User: What chemical problem does a nanobody face on the DnaA N-terminal domain-containing protein from Aliiruegeria lutimaris?

The target sequence is: MPAAGKVLPFPGNATATPPDLSSGDEWALASGLLFSMNPSLHASWLAPLKREKRVGDRLLLHAPTRFHATYVQTHLLDQILAALHRVDDSVGLVTVMHG

The starting nanobody is: QVQLQESGGGLVMTGGSLRLSCAVSGRTLDDLAVAWFRQAPGKEREFVSGMIAALDLAYSADSVKDRFTISRDKTKNTVYLQMNSLKPEDTAVYYCAARRIGRGPFYTNPDRYDYWGQGTQVTVSS

A model of the two together, with the target as the first chain:
Amino acid sequence: MPAAGKVLPFPGNATATPPDLSSGDEWALASGLLFSMNPSLHASWLAPLKREKRVGDRLLLHAPTRFHATYVQTHLLDQILAALHRVDDSVGLVTVMHG
Amino acid sequence: QVQLQESGGGLVMTGGSLRLSCAVSGRTLDDLAVAWFRQAPGKEREFVSGMIAALDLAYSADSVKDRFTISRDKTKNTVYLQMNSLKPEDTAVYYCAARRIGRGPFYTNPDRYDYWGQGTQVTVSS
């Protein structure tokens, strides 16, 4: 169970759009896994994130706004890292950027 | 020792369908990503479609994702590629390949796959 008072996505469209996995990179595959686990949360907070680059063990993602980046880093980072580790255990940390 | 055996190739008319099978022995599918690559004459081997069976997670090249579907049967330790709406451009030798999951990224890069089958010919005629 997620902690009480943590982010819960608003109910969205019943038919959320799956992420594009064709690149086969660690973010695409982790996004696919996160989508299968919680499509509404993915649609609200993860689908807008773009993979910017990988520097060693650090994955850089880009959020559309500062608020979005802060929310993801505060509330979703552990889930993101767990999903990444299931497909690519060389990821050590994730940084969410904005602007 | 992981071994892969492809089957199901053959000659088919444009618009037809084939199902390829990749039987895996020596290791459970639960430890592997299994992918199909293909090589047409004079071309580099290219990624087609792959799957991390334990996660029920499929990933496919844009050029085939609306026509080809990858799946698995864990009891037979086998991965399938259902190929529909086949075109002459799909003519190639199709290879099944496997790698351990979690060993870094690049699931569409053939250089990252450790185990390979011998290939099965698919020929799509007009």
């Amino acid at each position: 169970m997620p902690a009480a008072g943590k982010v819960l996505p608003f109910p969205g469209n019943a038919t959320a759009t799956p992420p594009d996995l064709s690149s086969g990179d660690e973010w695409a595959l982790a996004s696919g896994l996160l989508f299968s686990m919680n499509p509404s949360l993915h649609a609200s907070w993860l689908a807008p994130l773009k993979r910017e680059k990988r520097v060693g063990d650090r994955l850089l993602l880009h959020a559309p706004t500062r608020f979005h980046a802060t929310y993801v880093q505060t509330h979703l980072l552990d889930q993101i890292l767990a999903a990444l580790h299931r497909v690519d255990d060389s990821v050590g940390l994730v940084t969410v950027m904005h602007g | 020792q992981v071994q892969l055996q492809e089957s199901g190739g053959g000659l088919v008319m444009t618009g037809g369908s084939l199902r390829l099978s990749c039987a895996v022995s020596g290791r459970t599918l639960d430890d592997l990503a299994v992918a199909w690559f293909r090589q047409a004459p004079g071309k580099e081997r290219e990624f087609v479609s792959g799957m991390i069976a334990a996660l029920d997670l499929a990933y496919s090249a844009d050029s085939v994702k609306d026509r080809f579907t990858i799946s698995r049967d864990k009891t037979k330790n086998t991965v399938y590629l259902q190929m529909n709406s086949l075109k002459p451009e799909d003519t190639a030798v199709y290879y099944c390949a496997a790698r351990r999951i979690g060993r870094g990224p690049f699931y569409t890069n053939p250089d990252r796959y450790d185990y390979w089958g011998q290939g099965t010919q698919v020929t799509v005629s007009s």

Expert: It must cover greasy helix surfaces while accommodating the polar loops beside them. The target's helices present L29, G32, L33, R86 and V87, and its loops run from D20 to G24 and from D88 to S90. Burying hydrocarbon is favorable, but burying a polar group without a partner is costly.

All structures and binding outcomes here are computed, with none measured. Numbering is sequential along each chain, with no antibody scheme. Each step is compared with the baseline, the best design so far.

User: What does the replacement Y107→F, in the nanobody's CDR3, do?

Expert: It is predicted to bind far more weakly. Y107 rests against target L29 and V87 and hydrogen-bonds to the V87 backbone, whereas the variant has no reliable pose. Phenylalanine lacks only the hydroxyl, so that group probably anchors the ring.

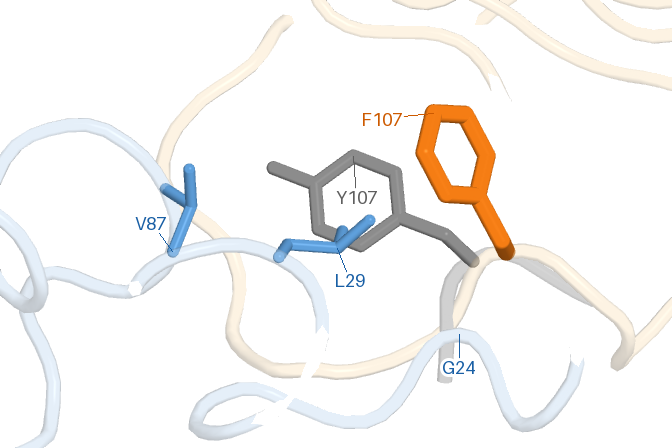
Y107→F is overlaid on the baseline pose near G24, L29 and V87, with the old side chain gray, the new one orange and target residues blue. Throughout, dashed lines are the polar contacts of just the one model drawn; the text goes by what most predictions agree on, which may be fewer bonds.

User: And L57→F, in CDR2?

Expert: This greatly underperforms in silico. L57 nestles against target L21, L29 and G32, and with phenylalanine the model cannot place the nanobody convincingly. Glycine lets a neighbor approach the helix closely, so a broad ring may not fit.

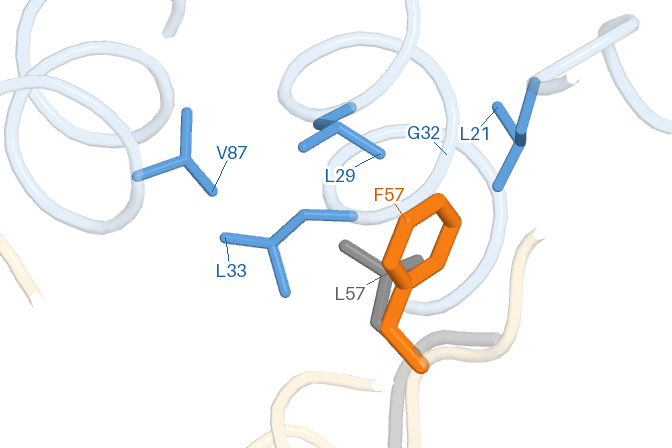
L57→F is overlaid on the baseline pose near target L21, L29 and G32.

User: What about G104→H with P105→Y, in CDR3?

Expert: The pair is predicted to be very harmful. G104 skims target V87 through S90, and P105 leans on D88, but no dependable complex remains. Glycine and proline both shape loops, and either loss could be responsible.

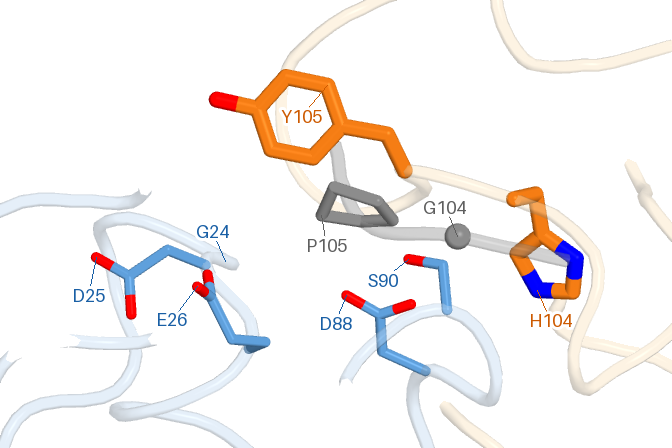
G104→H and P105→Y are overlaid on the baseline pose near target D25, D88 and S90.

User: How does Y59→L, in CDR2, fare?

Expert: By the model, it is much less likely to bind. Y59 covers target L21 and L29, while the leucine variant's placement is uncertain. Being greasy seems insufficient here, and a broad aromatic face may be needed.

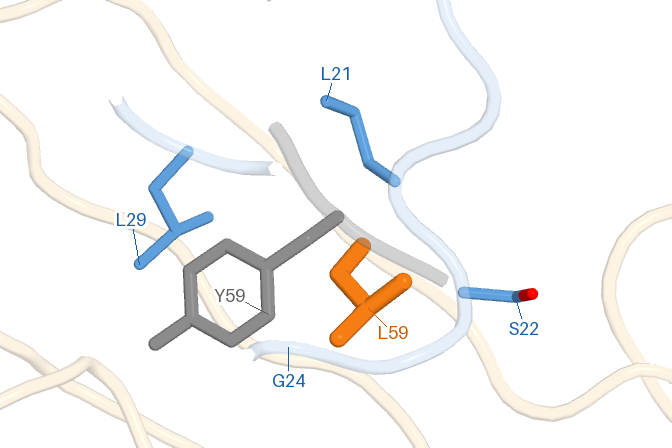
Y59→L is shown with target L21, S22, G24 and L29.

User: What if G104→V is made alone?

Expert: Predicted binding is far weaker, with no trustworthy pose. Glycine only grazes the target, yet replacing it is enough to upset the complex. It probably allows a tight approach or a backbone turn that larger residues cannot.

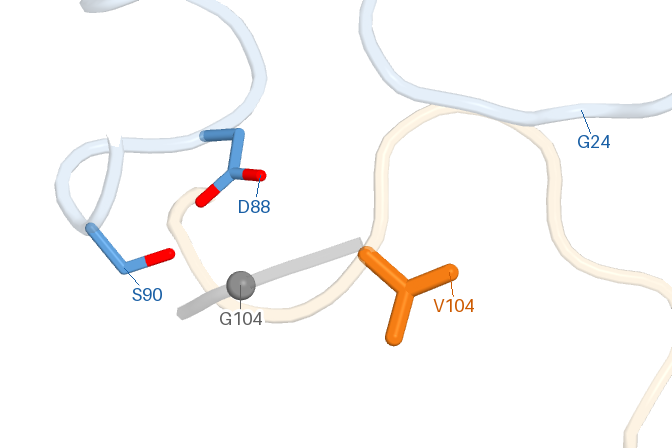
G104→V is overlaid on the baseline pose near target G24, D88 and S90.

User: And R103→N with G104→D?

Expert: Together they underperform badly in silico. R103 brushes target D89, and the variant settles into no clear position. The charge shifts toward negative beside target D88 and D89, which could repel, though losing the glycine may suffice.

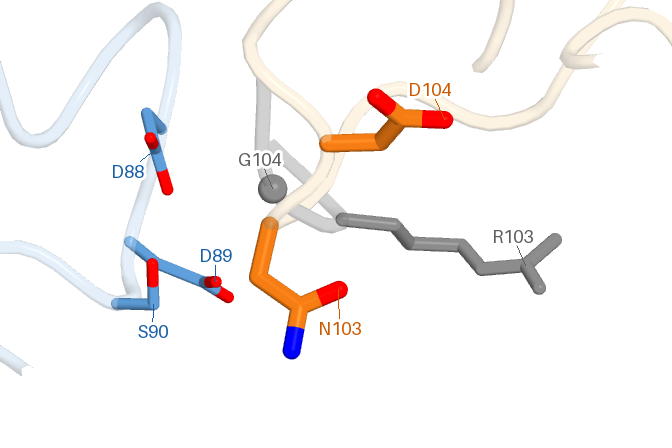
R103→N and G104→D are shown with target D88, D89 and S90.

User: What comes of L57→Y with P105→V?

Expert: This step is predicted to be very harmful. No credible pose replaces the contacts of L57 with target L21, L29 and G32, or of P105 with D88. Tyrosine may crowd the site as phenylalanine seems to, leaving the proline's role unresolved.

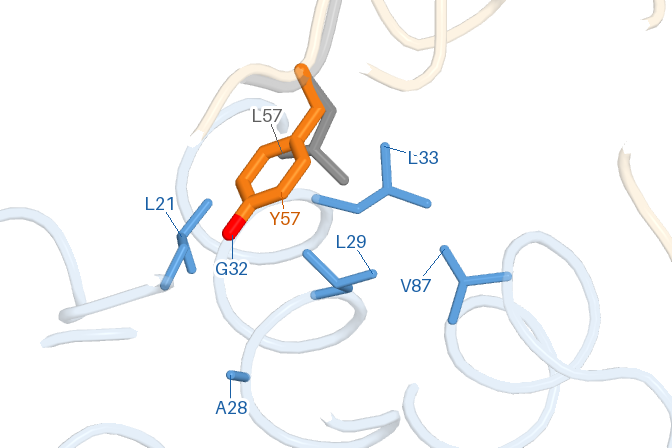
L57→Y is overlaid on the baseline pose near target L29, G32 and L33.

User: How about L57→R with CDR3's G102→L?

Expert: The model makes this variant far less likely to bind and leaves its pose unresolved. Arginine would bring length and charge to leucine's greasy seat. Replacing G102 could also disturb its backbone hydrogen bond with the backbone of target D89, and the effects cannot be separated.

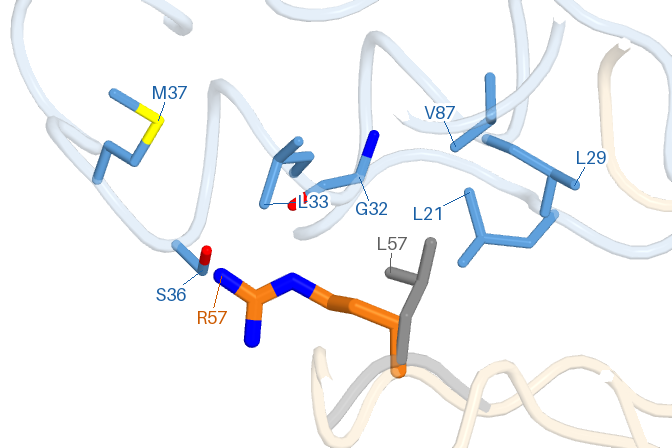
L57→R is overlaid on the baseline pose near target L29, G32 and L33.

User: What does T108→N do in CDR3?

Expert: It is predicted to bind more tightly and becomes the baseline. Threonine hydrogen-bonds to the backbone of target S23, while asparagine reaches both S22 and S23, plausibly through its longer amide side chain. Nearby, P105 shifts from target D88 to D25, and F106 gains contact with D25 and a backbone hydrogen bond with G24.

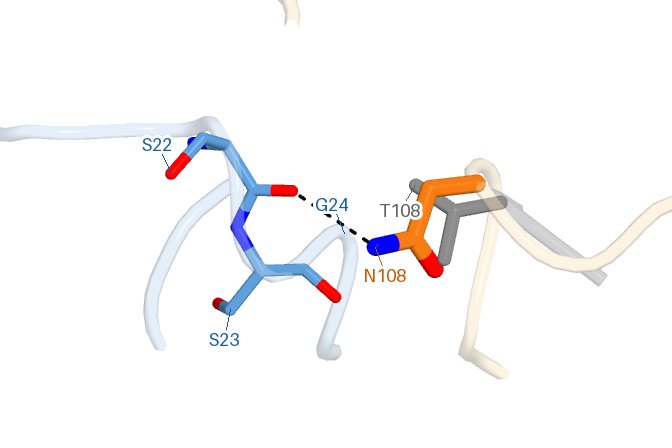
T108→N is shown with target S22, S23 and G24.

User: And L55→T, in CDR2?

Expert: It underperforms in silico, so leucine stays. L55 lies against target L33 and R86, which the shorter, more polar threonine hardly reaches. Binder L57 also loses target L21, suggesting that this edge of the interface loosens.

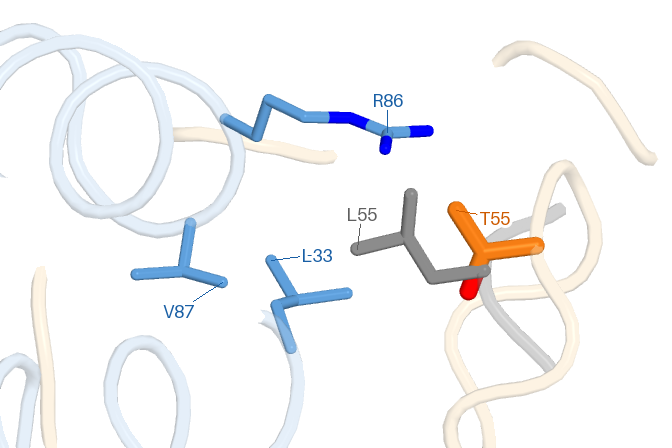
L55→T is shown with target L33, R86 and V87.

User: What happens with Y107→K?

Expert: Much weaker binding is predicted, without a reliable pose. Besides its contacts with target L29 and V87, the baseline's Y107 has a backbone hydrogen bond with G24. Lysine can donate hydrogen bonds, but it lacks the flat ring and would put charge against hydrocarbon.

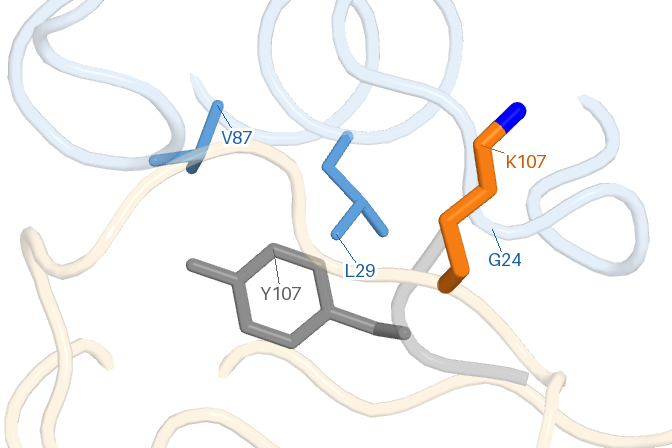
Y107→K is overlaid on the baseline pose near target G24, L29 and V87.

User: And the opposite charge, Y107→D?

Expert: That is also predicted to be very harmful, with no convincing complex. Aspartate is short and poorly suited to covering target L29 and V87. The replacements at 107 together suggest a need for both ring and hydroxyl.

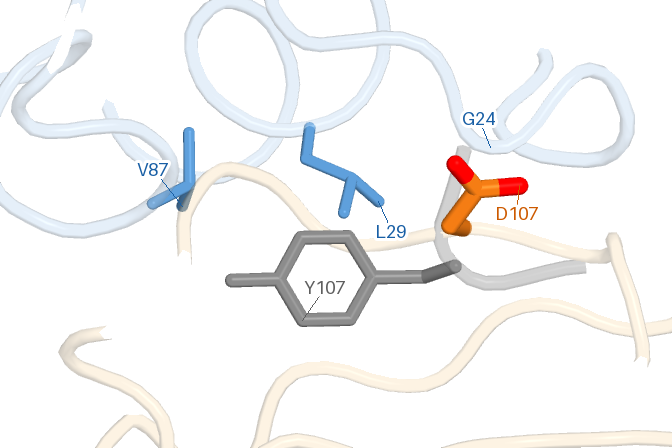
Y107→D is overlaid on the baseline pose near target G24, L29 and V87.

User: What about CDR2's I52→Y with P105→S?

Expert: In silico, the pair greatly underperforms. I52 lightly touches target L29 and V87, and P105 now rests on D25 and E26, but the variant cannot be placed with confidence. Added bulk at 52 or a floppier CDR3 could explain it.

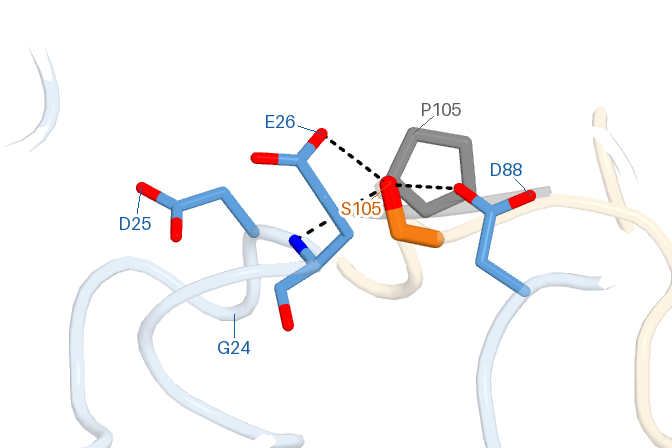
P105→S is shown with target G24, D25, E26 and D88.

User: How does Y59→W fare?

Expert: By the model, it is more likely to bind, and it is carried forward. Tryptophan keeps tyrosine's contacts with target L21 and L29 and extends to S22 and G24, consistent with a preference for broad rings. Elsewhere, L57 trades target L21 for L33, P105 leaves D25 and regains D88, and F106 loses its bond with G24.

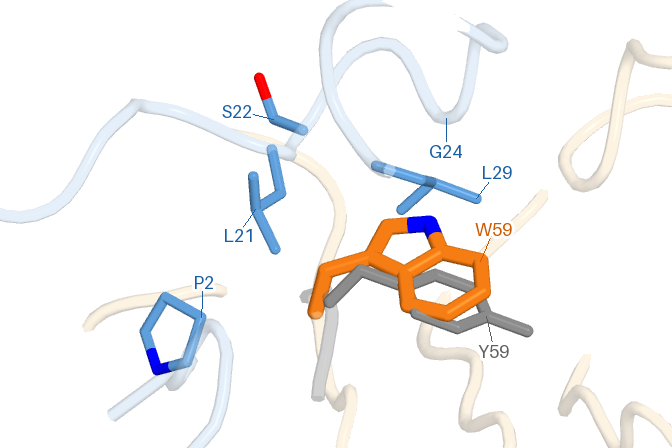
Y59→W is shown with target L21, S22, G24 and L29.

User: And D56→G in CDR2, with F106→D in CDR3?

Expert: The combination is predicted to be helpful and joins the baseline. Position 56 gives up a backbone hydrogen bond with target G5, while 106 only grazes G24 before and after. L57 also loses target L33, and P105 loses E26. These contacts do not explain the gain, and neither replacement can be credited alone.

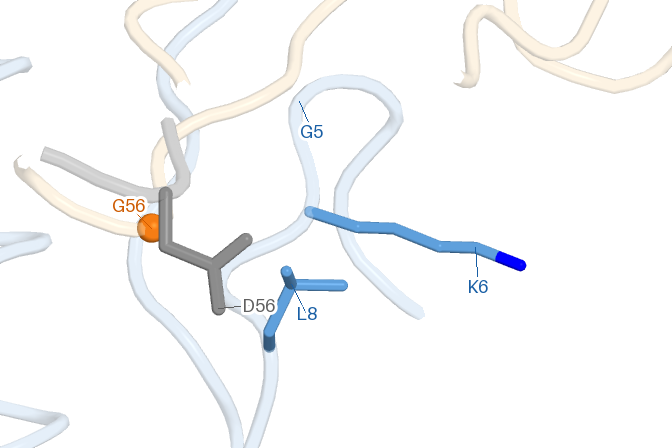
D56→G is shown with target G5, K6 and L8.

User: What does D114→S do in CDR3?

Expert: It is predicted to be harmless but no real improvement, so the baseline stands. Neither residue makes lasting contact with the target, which probably explains the indifference.

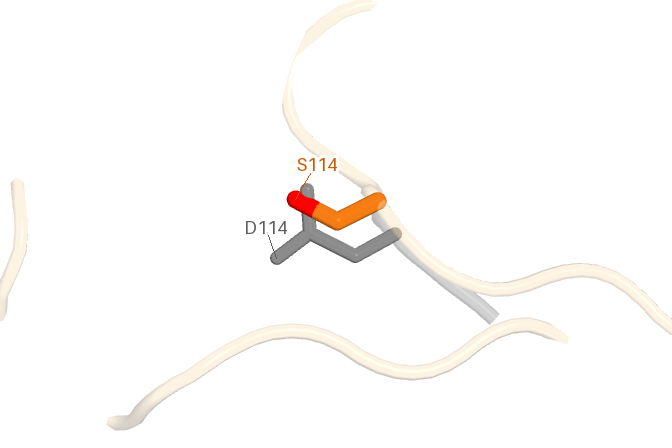
D114→S is shown with no target residue close enough to draw.

User: What about I52→W with A58→S, both in CDR2?

Expert: They are predicted to bind more weakly and are not kept. Where isoleucine brushes target L29, tryptophan presses on L33, R86 and V87, and G102 gains a backbone hydrogen bond with V87. Position 58 skims L21 either way. However, L55 loses target R86 and L57 loses L29, so the large ring may displace useful neighbors.

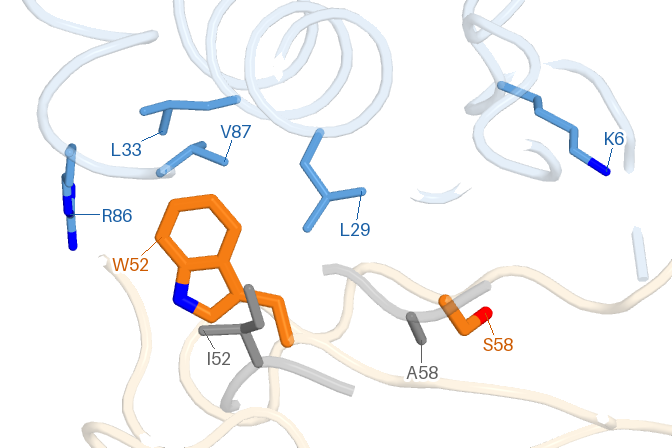
I52→W and A58→S are shown with target L29, L33, R86 and V87.

User: And D106→S with N108→L?

Expert: This variant underperforms in silico and is dropped. Position 106 loses its faint touch on target G24. Leucine lies against S23 and G24, but cannot reproduce asparagine's hydrogen bonds to the S22 and S23 backbone. Framework K65 gains a salt bridge with target D20, while P105 loses D88 and Y107 loses its bond with G24. The lost hydrogen bonds are a plausible cause, though neither replacement is isolated.

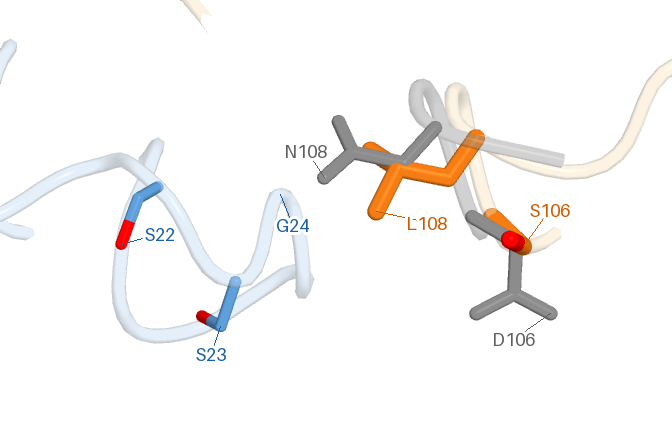
D106→S and N108→L are shown with target S22, S23 and G24.

User: Which design comes out best?

Expert: The one carrying T108→N, Y59→W, D56→G and F106→D. It is predicted to bind far more tightly than the start, with a confidently modelled interface.

Its sequence is: QVQLQESGGGLVMTGGSLRLSCAVSGRTLDDLAVAWFRQAPGKEREFVSGMIAALGLAWSADSVKDRFTISRDKTKNTVYLQMNSLKPEDTAVYYCAARRIGRGPDYNNPDRYDYWGQGTQVTVSS

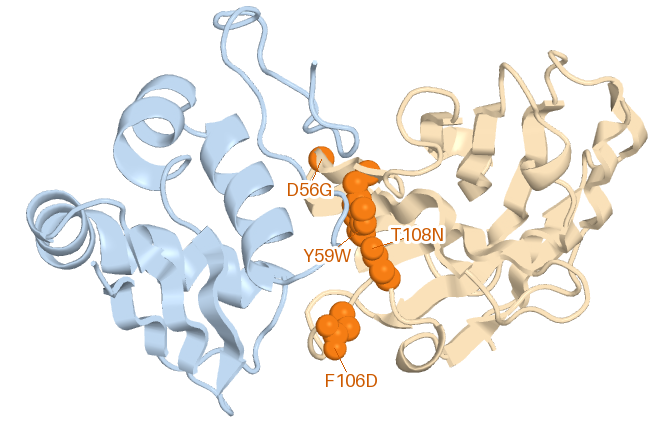
The final complex shows the target in pale blue, the binder in pale orange and the changed side chains as orange spheres.

User: So what does this target want from a binder?

Expert: The predictions favor a fitted hydrophobic center bordered by hydrogen bonds to the target's backbone. In CDR2, that means leucine at 55 against target R86, leucine at 57 against L29 and G32, and a broad aromatic at 59, preferably tryptophan, over L21, S22 and L29.

In CDR3, they favor tyrosine at 107 on target L29 and V87, asparagine at 108 bonding to S22 and S23, and glycine at 104. G102 and P105 meet target D89 and D88, though neither is varied alone. Framework D62 bonds to target S22 despite the nearby like charge of D20.

They disfavor extra bulk at 57 or 104, smaller side chains at 55 or 59, and charge or a missing hydroxyl at 107. More tentatively, they discourage large rings at 52 and a greasy residue at 108, where new packing may cost contacts that matter more.